Binder design against carbon monoxide dehydrogenase

The target, carbon monoxide dehydrogenase from Chloroflexota (possibly a single domain of it): MPAPCVRFTGRSFGCAGESIVRVEGSYDFDVPRQDVWDALRSPEFLSSCIPGAHEVRTNGHDSYDLTVSVQVAGFTGNASANIAVADEVELESYRLTIEGRGAGVGVKGEGALEFTEIDGERTRVDVDGDAKVSGFAARLSQPLLRGAAKMMMNDFFGRLKSKLENT

The starting design, a 76-residue minibinder: SREERREEALKISKDLVEKEFGEKAEAEIVVDDPDLIVVMVTVKHEGKKYIFFFPFEYDEDGNQVPYILFLYMPNN

A model of the two together, with the target as the first chain:
């Protein structure tokens, strides 16, 4: 297997430069609200919805530390993140903060999730927030950043939906 | 020159992805600054779409400070 041909002496992204990305989405699930709520609070479920995630741990403050390692052919992507929950109103809403670093990118995000019963057997989750990105990602265009963020959210909630509805 | 940097960045990024996947890839410059070029490379392999980002940093003398970083986003 060929290793990457380029050797590098990497520098951390120590330069100024941050970009703010608006993130929002609405996702419907054909399961009761309790099930979606419980899944999003389960470290095992969370790790199963994030490609390459492992070592999902709680640290005692409604927060989770996770490590992400993705290998595709000869390329490896590594990242770590902390996810914290606050302002919880059971089965209705909470705030989320994310701090992550990896692959020359830093992310600080915060947002709100709102859970709505469509009926007794269906649930809507609305996500609304912002992310500050740093590193080379801060230089990407706003449309590209928004597209990447949306893809990541859609992928996560798509996996969550699939796992919940196929149980 | 700036044009030579662009051509090199595109070629290096595309060739790396094509070599590793054995598939044709498409490369596009998405950042083009005096100190930084970022190439986005897209490849389809086994029904999935992969997107990589390759940053190329340059110092004041025009020397490359090479390293490979990527962020991939599978689409199904």

The site offered two largely hydrophobic regions, one around target V72 and F75, the other around F136, L140 and L144, with the charged R139 alongside. The binder met them with its first helix and four strands. All structures and binding outcomes here were predicted by modelling, not measured. Each mutant was made from the best design so far and compared with it.

1. The first mutant changed V to W at positions 30 and 38, F to M at 52 and Y to V at 67. V30 had touched target L140 and L144, V38 target F136, F52 target F75, and Y67 target G10. On this prediction, the mutations would make binding far weaker, and they were dropped. No reliable pose emerged. The tryptophans may have crowded the interface, but no single mutation could be blamed.

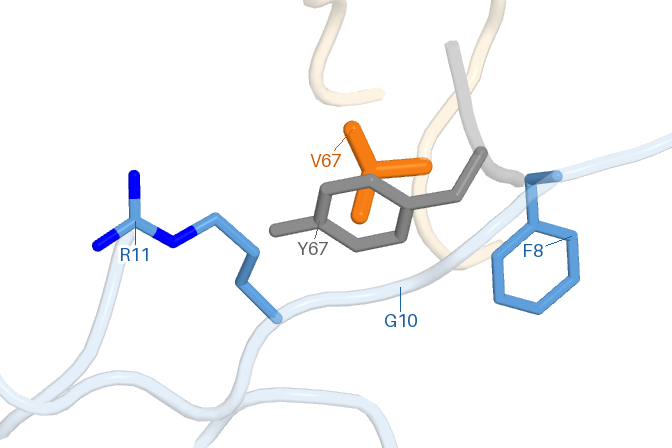
Y to V at position 67 near target F8, G10 and R11, overlaid on the earlier pose, with the old side chain gray, the new one orange and target residues blue. Each close-up shows one of several predicted models, with close polar atoms joined by dashes; the description keeps to bonds found in a majority of the models.

2. V to F at position 30 replaced the valine resting against target L140 and L144. This form was predicted to grip the target far less tightly and was discarded. Its placement was again uncertain. Since tryptophan here had also accompanied a large loss, the space probably could not take an aromatic ring.

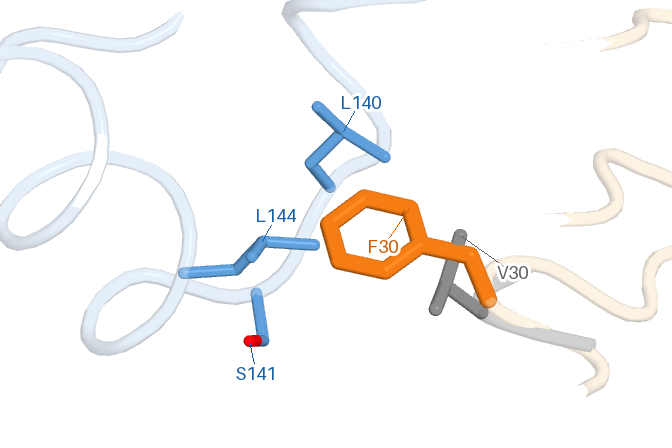
V to F at position 30 near target L140, S141 and L144, overlaid on the earlier pose.

3. D to E at position 35 came with V to Q at 38. D35, in a loop, had formed a salt bridge with target R139, while V38 lay against target F136. The mutant showed greatly reduced predicted binding and was set aside. It had no dependable pose. A longer acid might have misplaced the charge, or a polar amide might have suited F136 poorly.

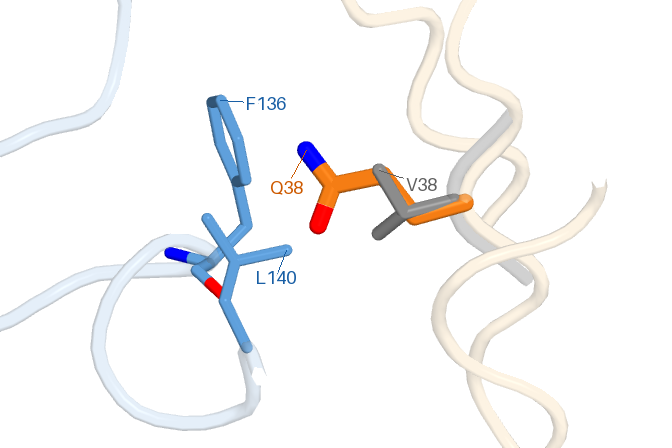
V to Q at position 38 near target F136 and L140, overlaid on the earlier pose.

4. In the fourth strand, L became F at position 71 and M became E at 73. L71 had only grazed target M152, whereas M73 had contacted target A148 and M151. The takeaway was that predicted binding improved, and both mutations were kept. F71 settled against target V70 and V72, E73 just reached target D155, and binder Y67 left target G10. Burying the new ring plausibly helped, though it was never tested alone.

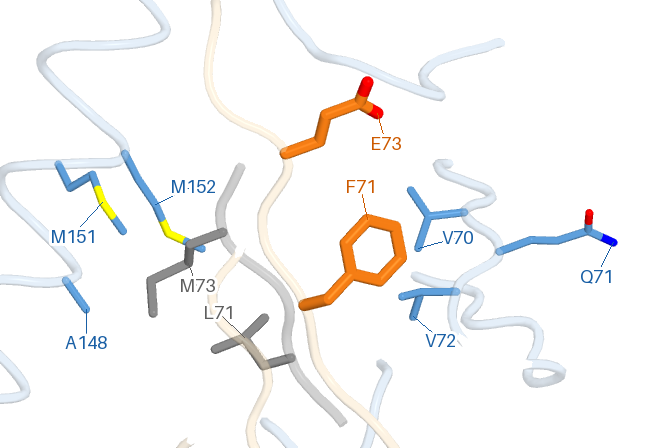
L to F at position 71 and M to E at 73, with target V70, V72, M151 and M152.

5. P to H at position 74 altered the end of that strand, where proline had brushed target D155 and R159. The binder carrying it roughly matched the best design so far in predicted binding and was not adopted. H74 lay against D155 and hydrogen-bonded to it, and binder E57 reached target F13. The new bond may have done little more than replace bonds to water.

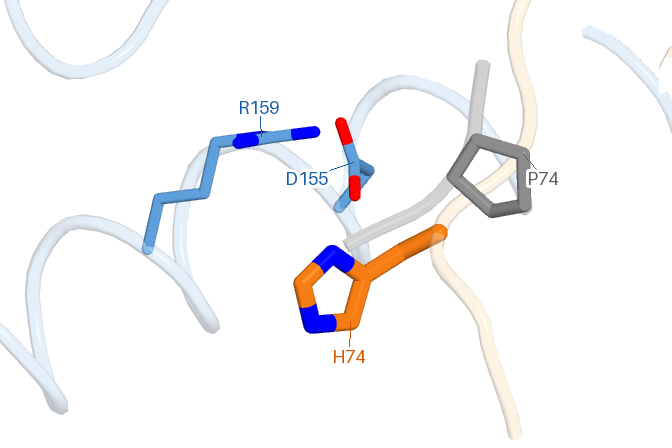
P to H at position 74, with target D155 and R159.

6. V to I at position 38 added one carbon to the second-strand residue touching target F136. Its predicted binding was weaker than that of the best design so far, so valine stayed. I38 reached target L140 as well as F136, but binder V30 lost L140 and binder F53 lost F136. The larger side chain seemed to displace its neighbours, consistent with the earlier losses involving tryptophan and glutamine.

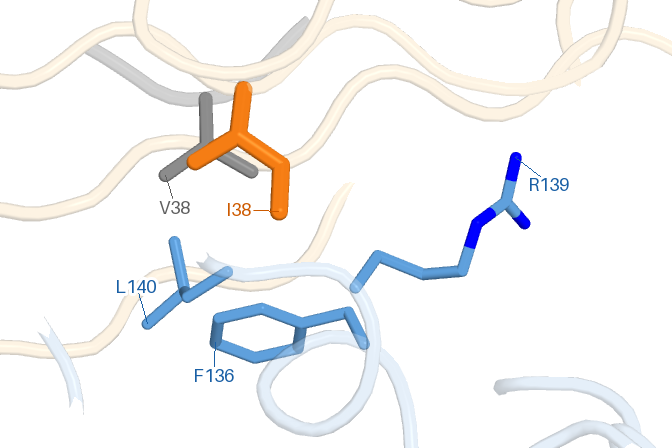
V to I at position 38, with target F136, R139 and L140.

7. E to N at position 20 was paired with E to Y at 57. E20, in the first helix, now only skimmed target A73 and G74, and E57 had no lasting contact. On this prediction, the pair would make binding stronger, and both were carried forward. N20 hydrogen-bonded to the backbone of A73 and nestled against A73 and target F75, while Y57 grazed target F136. The short, neutral amide may have fitted this loop better, although the credit could not be divided.

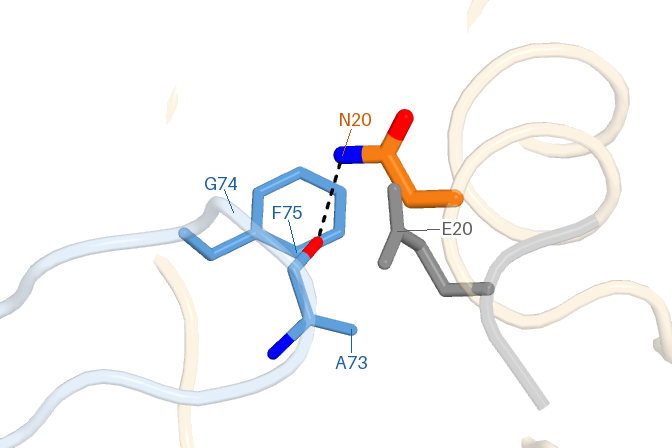
E to N at position 20, with target A73, G74 and F75.

8. P to H at position 74 was tried again, with the proline now resting against target D155. This form was predicted to grip the target more tightly and became the best design so far. The pose shifted, and H74 touched target M151 besides contacting and hydrogen-bonding to D155. Perhaps the altered binder let the ring settle more fully: the value of this mutation evidently depended on its background.

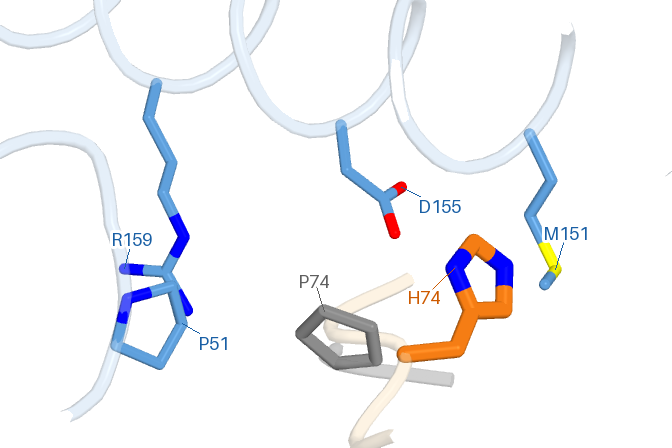
P to H at position 74, with target P51, M151, D155 and R159.

9. D to Y at position 35 replaced the loop aspartate paired with target R139. The mutant showed reduced predicted binding and was not retained. Y35 lay against target F13 instead, and that aromatic contact apparently did not repay the lost salt bridge.

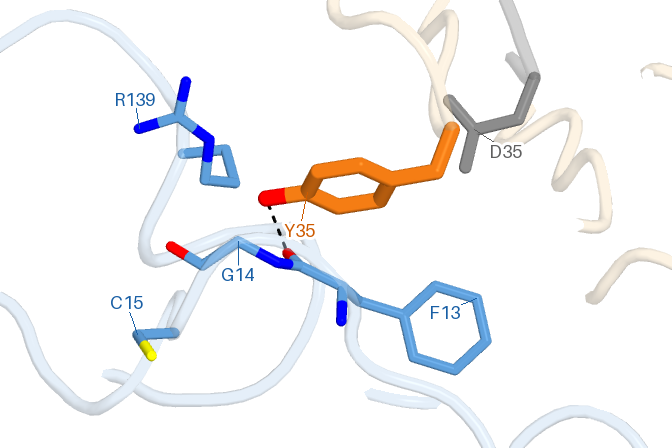
D to Y at position 35, with target F13, G14, C15 and R139.

10. R to L at position 5 and A to V at 9 changed two first-helix residues with no consistent target contact. Here the takeaway was that predicted binding held about steady, and neither was kept. The new side chains also stayed clear of the target, which likely explained the result.

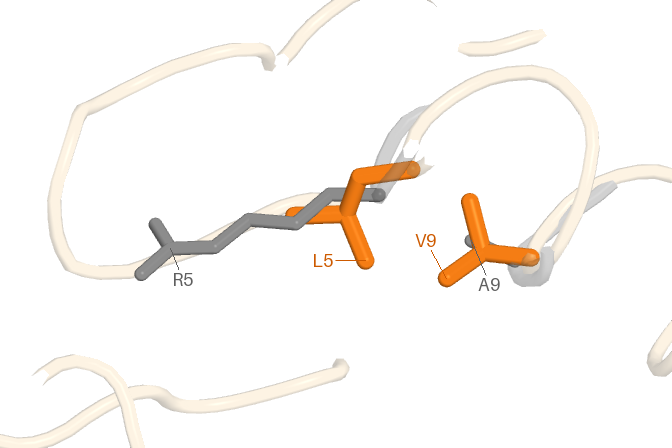
R to L at position 5 and A to V at 9, with the old binder overlaid on the new pose and no target residue close enough to draw.

11. Y to F at position 50 removed the hydroxyl from a third-strand ring lying against target V72. This binder roughly equalled the best design so far in predicted binding, and tyrosine remained. F50 made the same contact, suggesting that the hydroxyl contributed little.

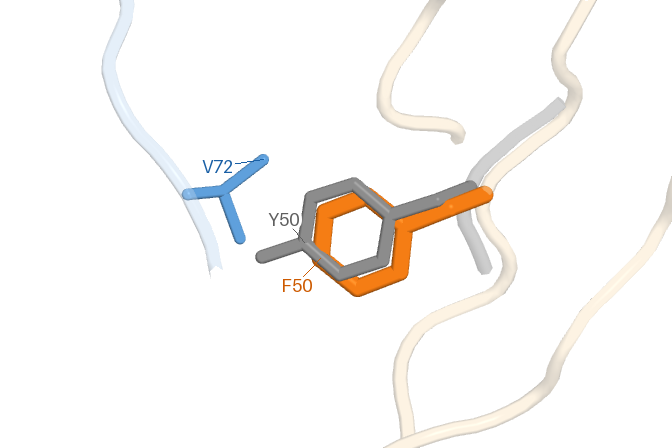
Y to F at position 50, with target V72.

12. The next mutant combined E to K at position 8, L to S at 16, K to E at 49 and P to A at 55. L16 had touched target F75 and P55 target F136, while the other two made no regular contact. Predicted binding was stronger than that of the best design so far, and all four were kept. A55 retained F136, S16 only grazed F75, K8 and E49 stayed off the target, and binder F70 lost target A103. These contacts did not explain the gain, though removing a proline may have relaxed the third strand.

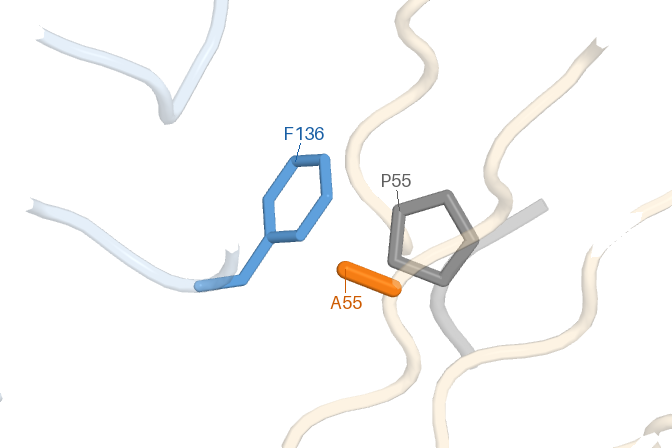
P to A at position 55, with target F136.

13. Y to R at position 72 replaced a ring that lay across target M151 and M152 and hydrogen-bonded to target D155. On this prediction, the mutation would make binding weaker, and it was dropped. R72 formed a salt bridge with D155 but sat near the likewise positive target R159. The pose shifted, trading several hydrophobic contacts for others. Repulsion and lost ring packing probably outweighed the new charge pair.

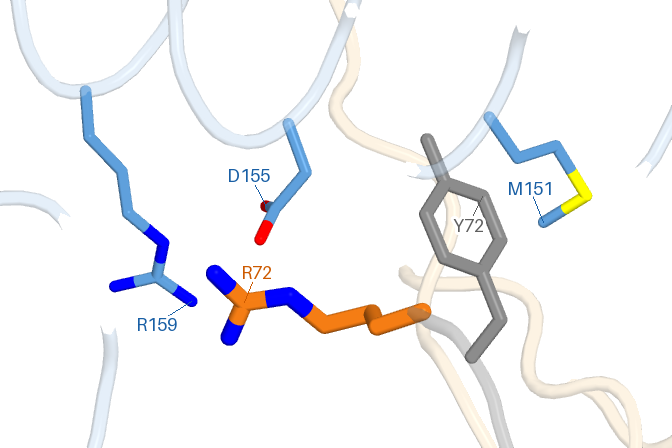
Y to R at position 72 near target M151, D155 and R159, with the old binder overlaid on the new pose.

14. S to V at position 16 came with L to Y at 36. S16 had brushed target F75, and L36 had contacted target F136 and R139. This form was predicted to grip the target far less tightly and was discarded. V16 sat against F75, and Y36 hydrogen-bonded to R139 but left F136. Binder V38 and F53 also lost F136, which binder Y57 and L69 took up, and the D35 salt bridge disappeared. Tyrosine may have disrupted this cluster, though it was not tested separately.

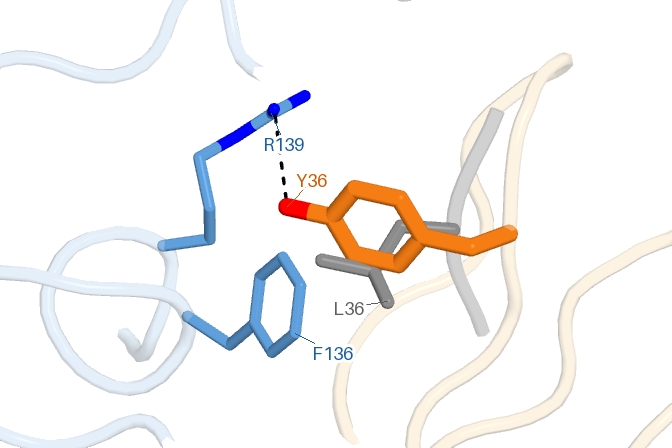
L to Y at position 36, with target F136 and R139.

15. F to W at position 54 enlarged a third-strand residue that by then had no persistent target contact. The mutant showed essentially unchanged predicted binding and was not adopted. W54 reached target F75 and binder H74 sat closer against target D155, but binder N75 lost target R159. Gains and losses may have cancelled.

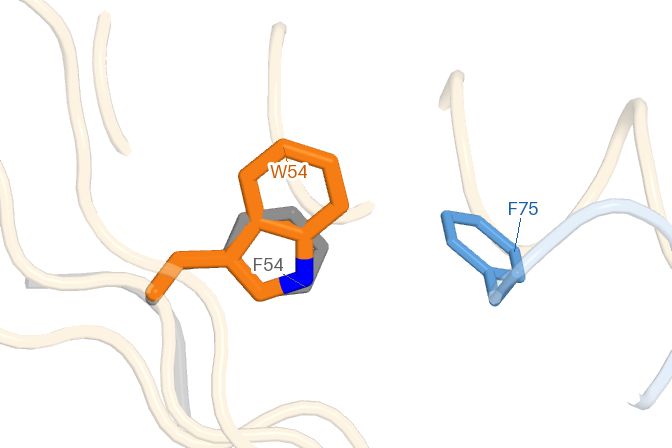
F to W at position 54, with target F75.

16. This mutant combined A to Q at position 55, Y to P at 57, P to N at 66 and Y to R at 72. A55 had touched target F136, Y57 had skimmed target V6, F13 and F136, and P66 had no stable contact. Y72 had engaged target M151, M152 and D155. The takeaway was that predicted binding deteriorated sharply, so none was kept. In a shifted pose with reshuffled hydrophobic contacts, Q55 retained F136, R72 retained only M151, and P57 and N66 were off the target. Losing Y72 probably hurt again, and proline may have distorted the third strand.

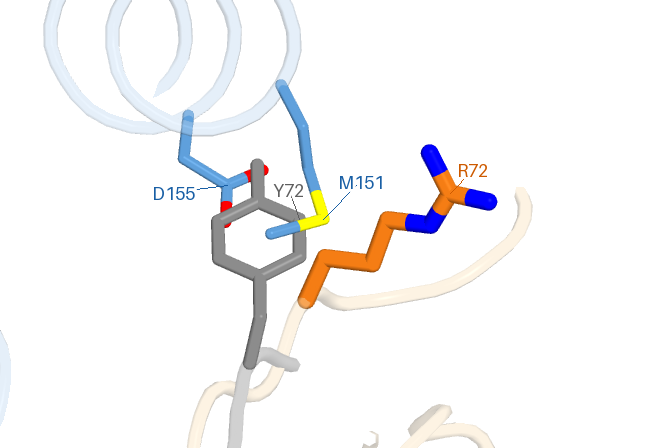
Y to R at position 72 near target M151 and D155, with the old binder overlaid on the new pose.

The best design overall was mutant 12, which also carried the mutations of mutants 4, 7 and 8. It was predicted to bind far better than the start, with a confidently modelled interface.

Its sequence: SREERREKALKISKDSVEKNFGEKAEAEIVVDDPDLIVVMVTVKHEGKEYIFFFAFYYDEDGNQVPYILFFYEHNN

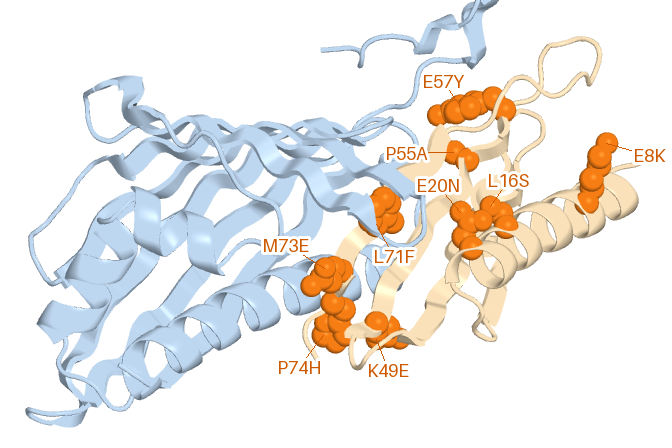
The final complex, with the target pale blue, the binder pale orange and side chains that differ from the start as orange spheres.

The predictions favored aromatic residues over the target's V70 to G77 stretch, supplied by binder F21, Y50, F52 and F71, with N20 bonding to the target backbone. Around target F136, L140 and L144, they favored compact aliphatic residues (binder V30, L36, V38 and A55) beside F53. Target R139 was best served by aspartates at binder positions 33 and 35, and binder D59 paired with target R11. Along the target helix bearing M151, D155 and R159, the preferred binder residues were Y72 and H74, which combined ring packing with hydrogen bonds, and the acidic E73. The predictions argued against added bulk at binder positions 30 and 38, and possibly 36, against losing the acid at 35, and against arginine at 72.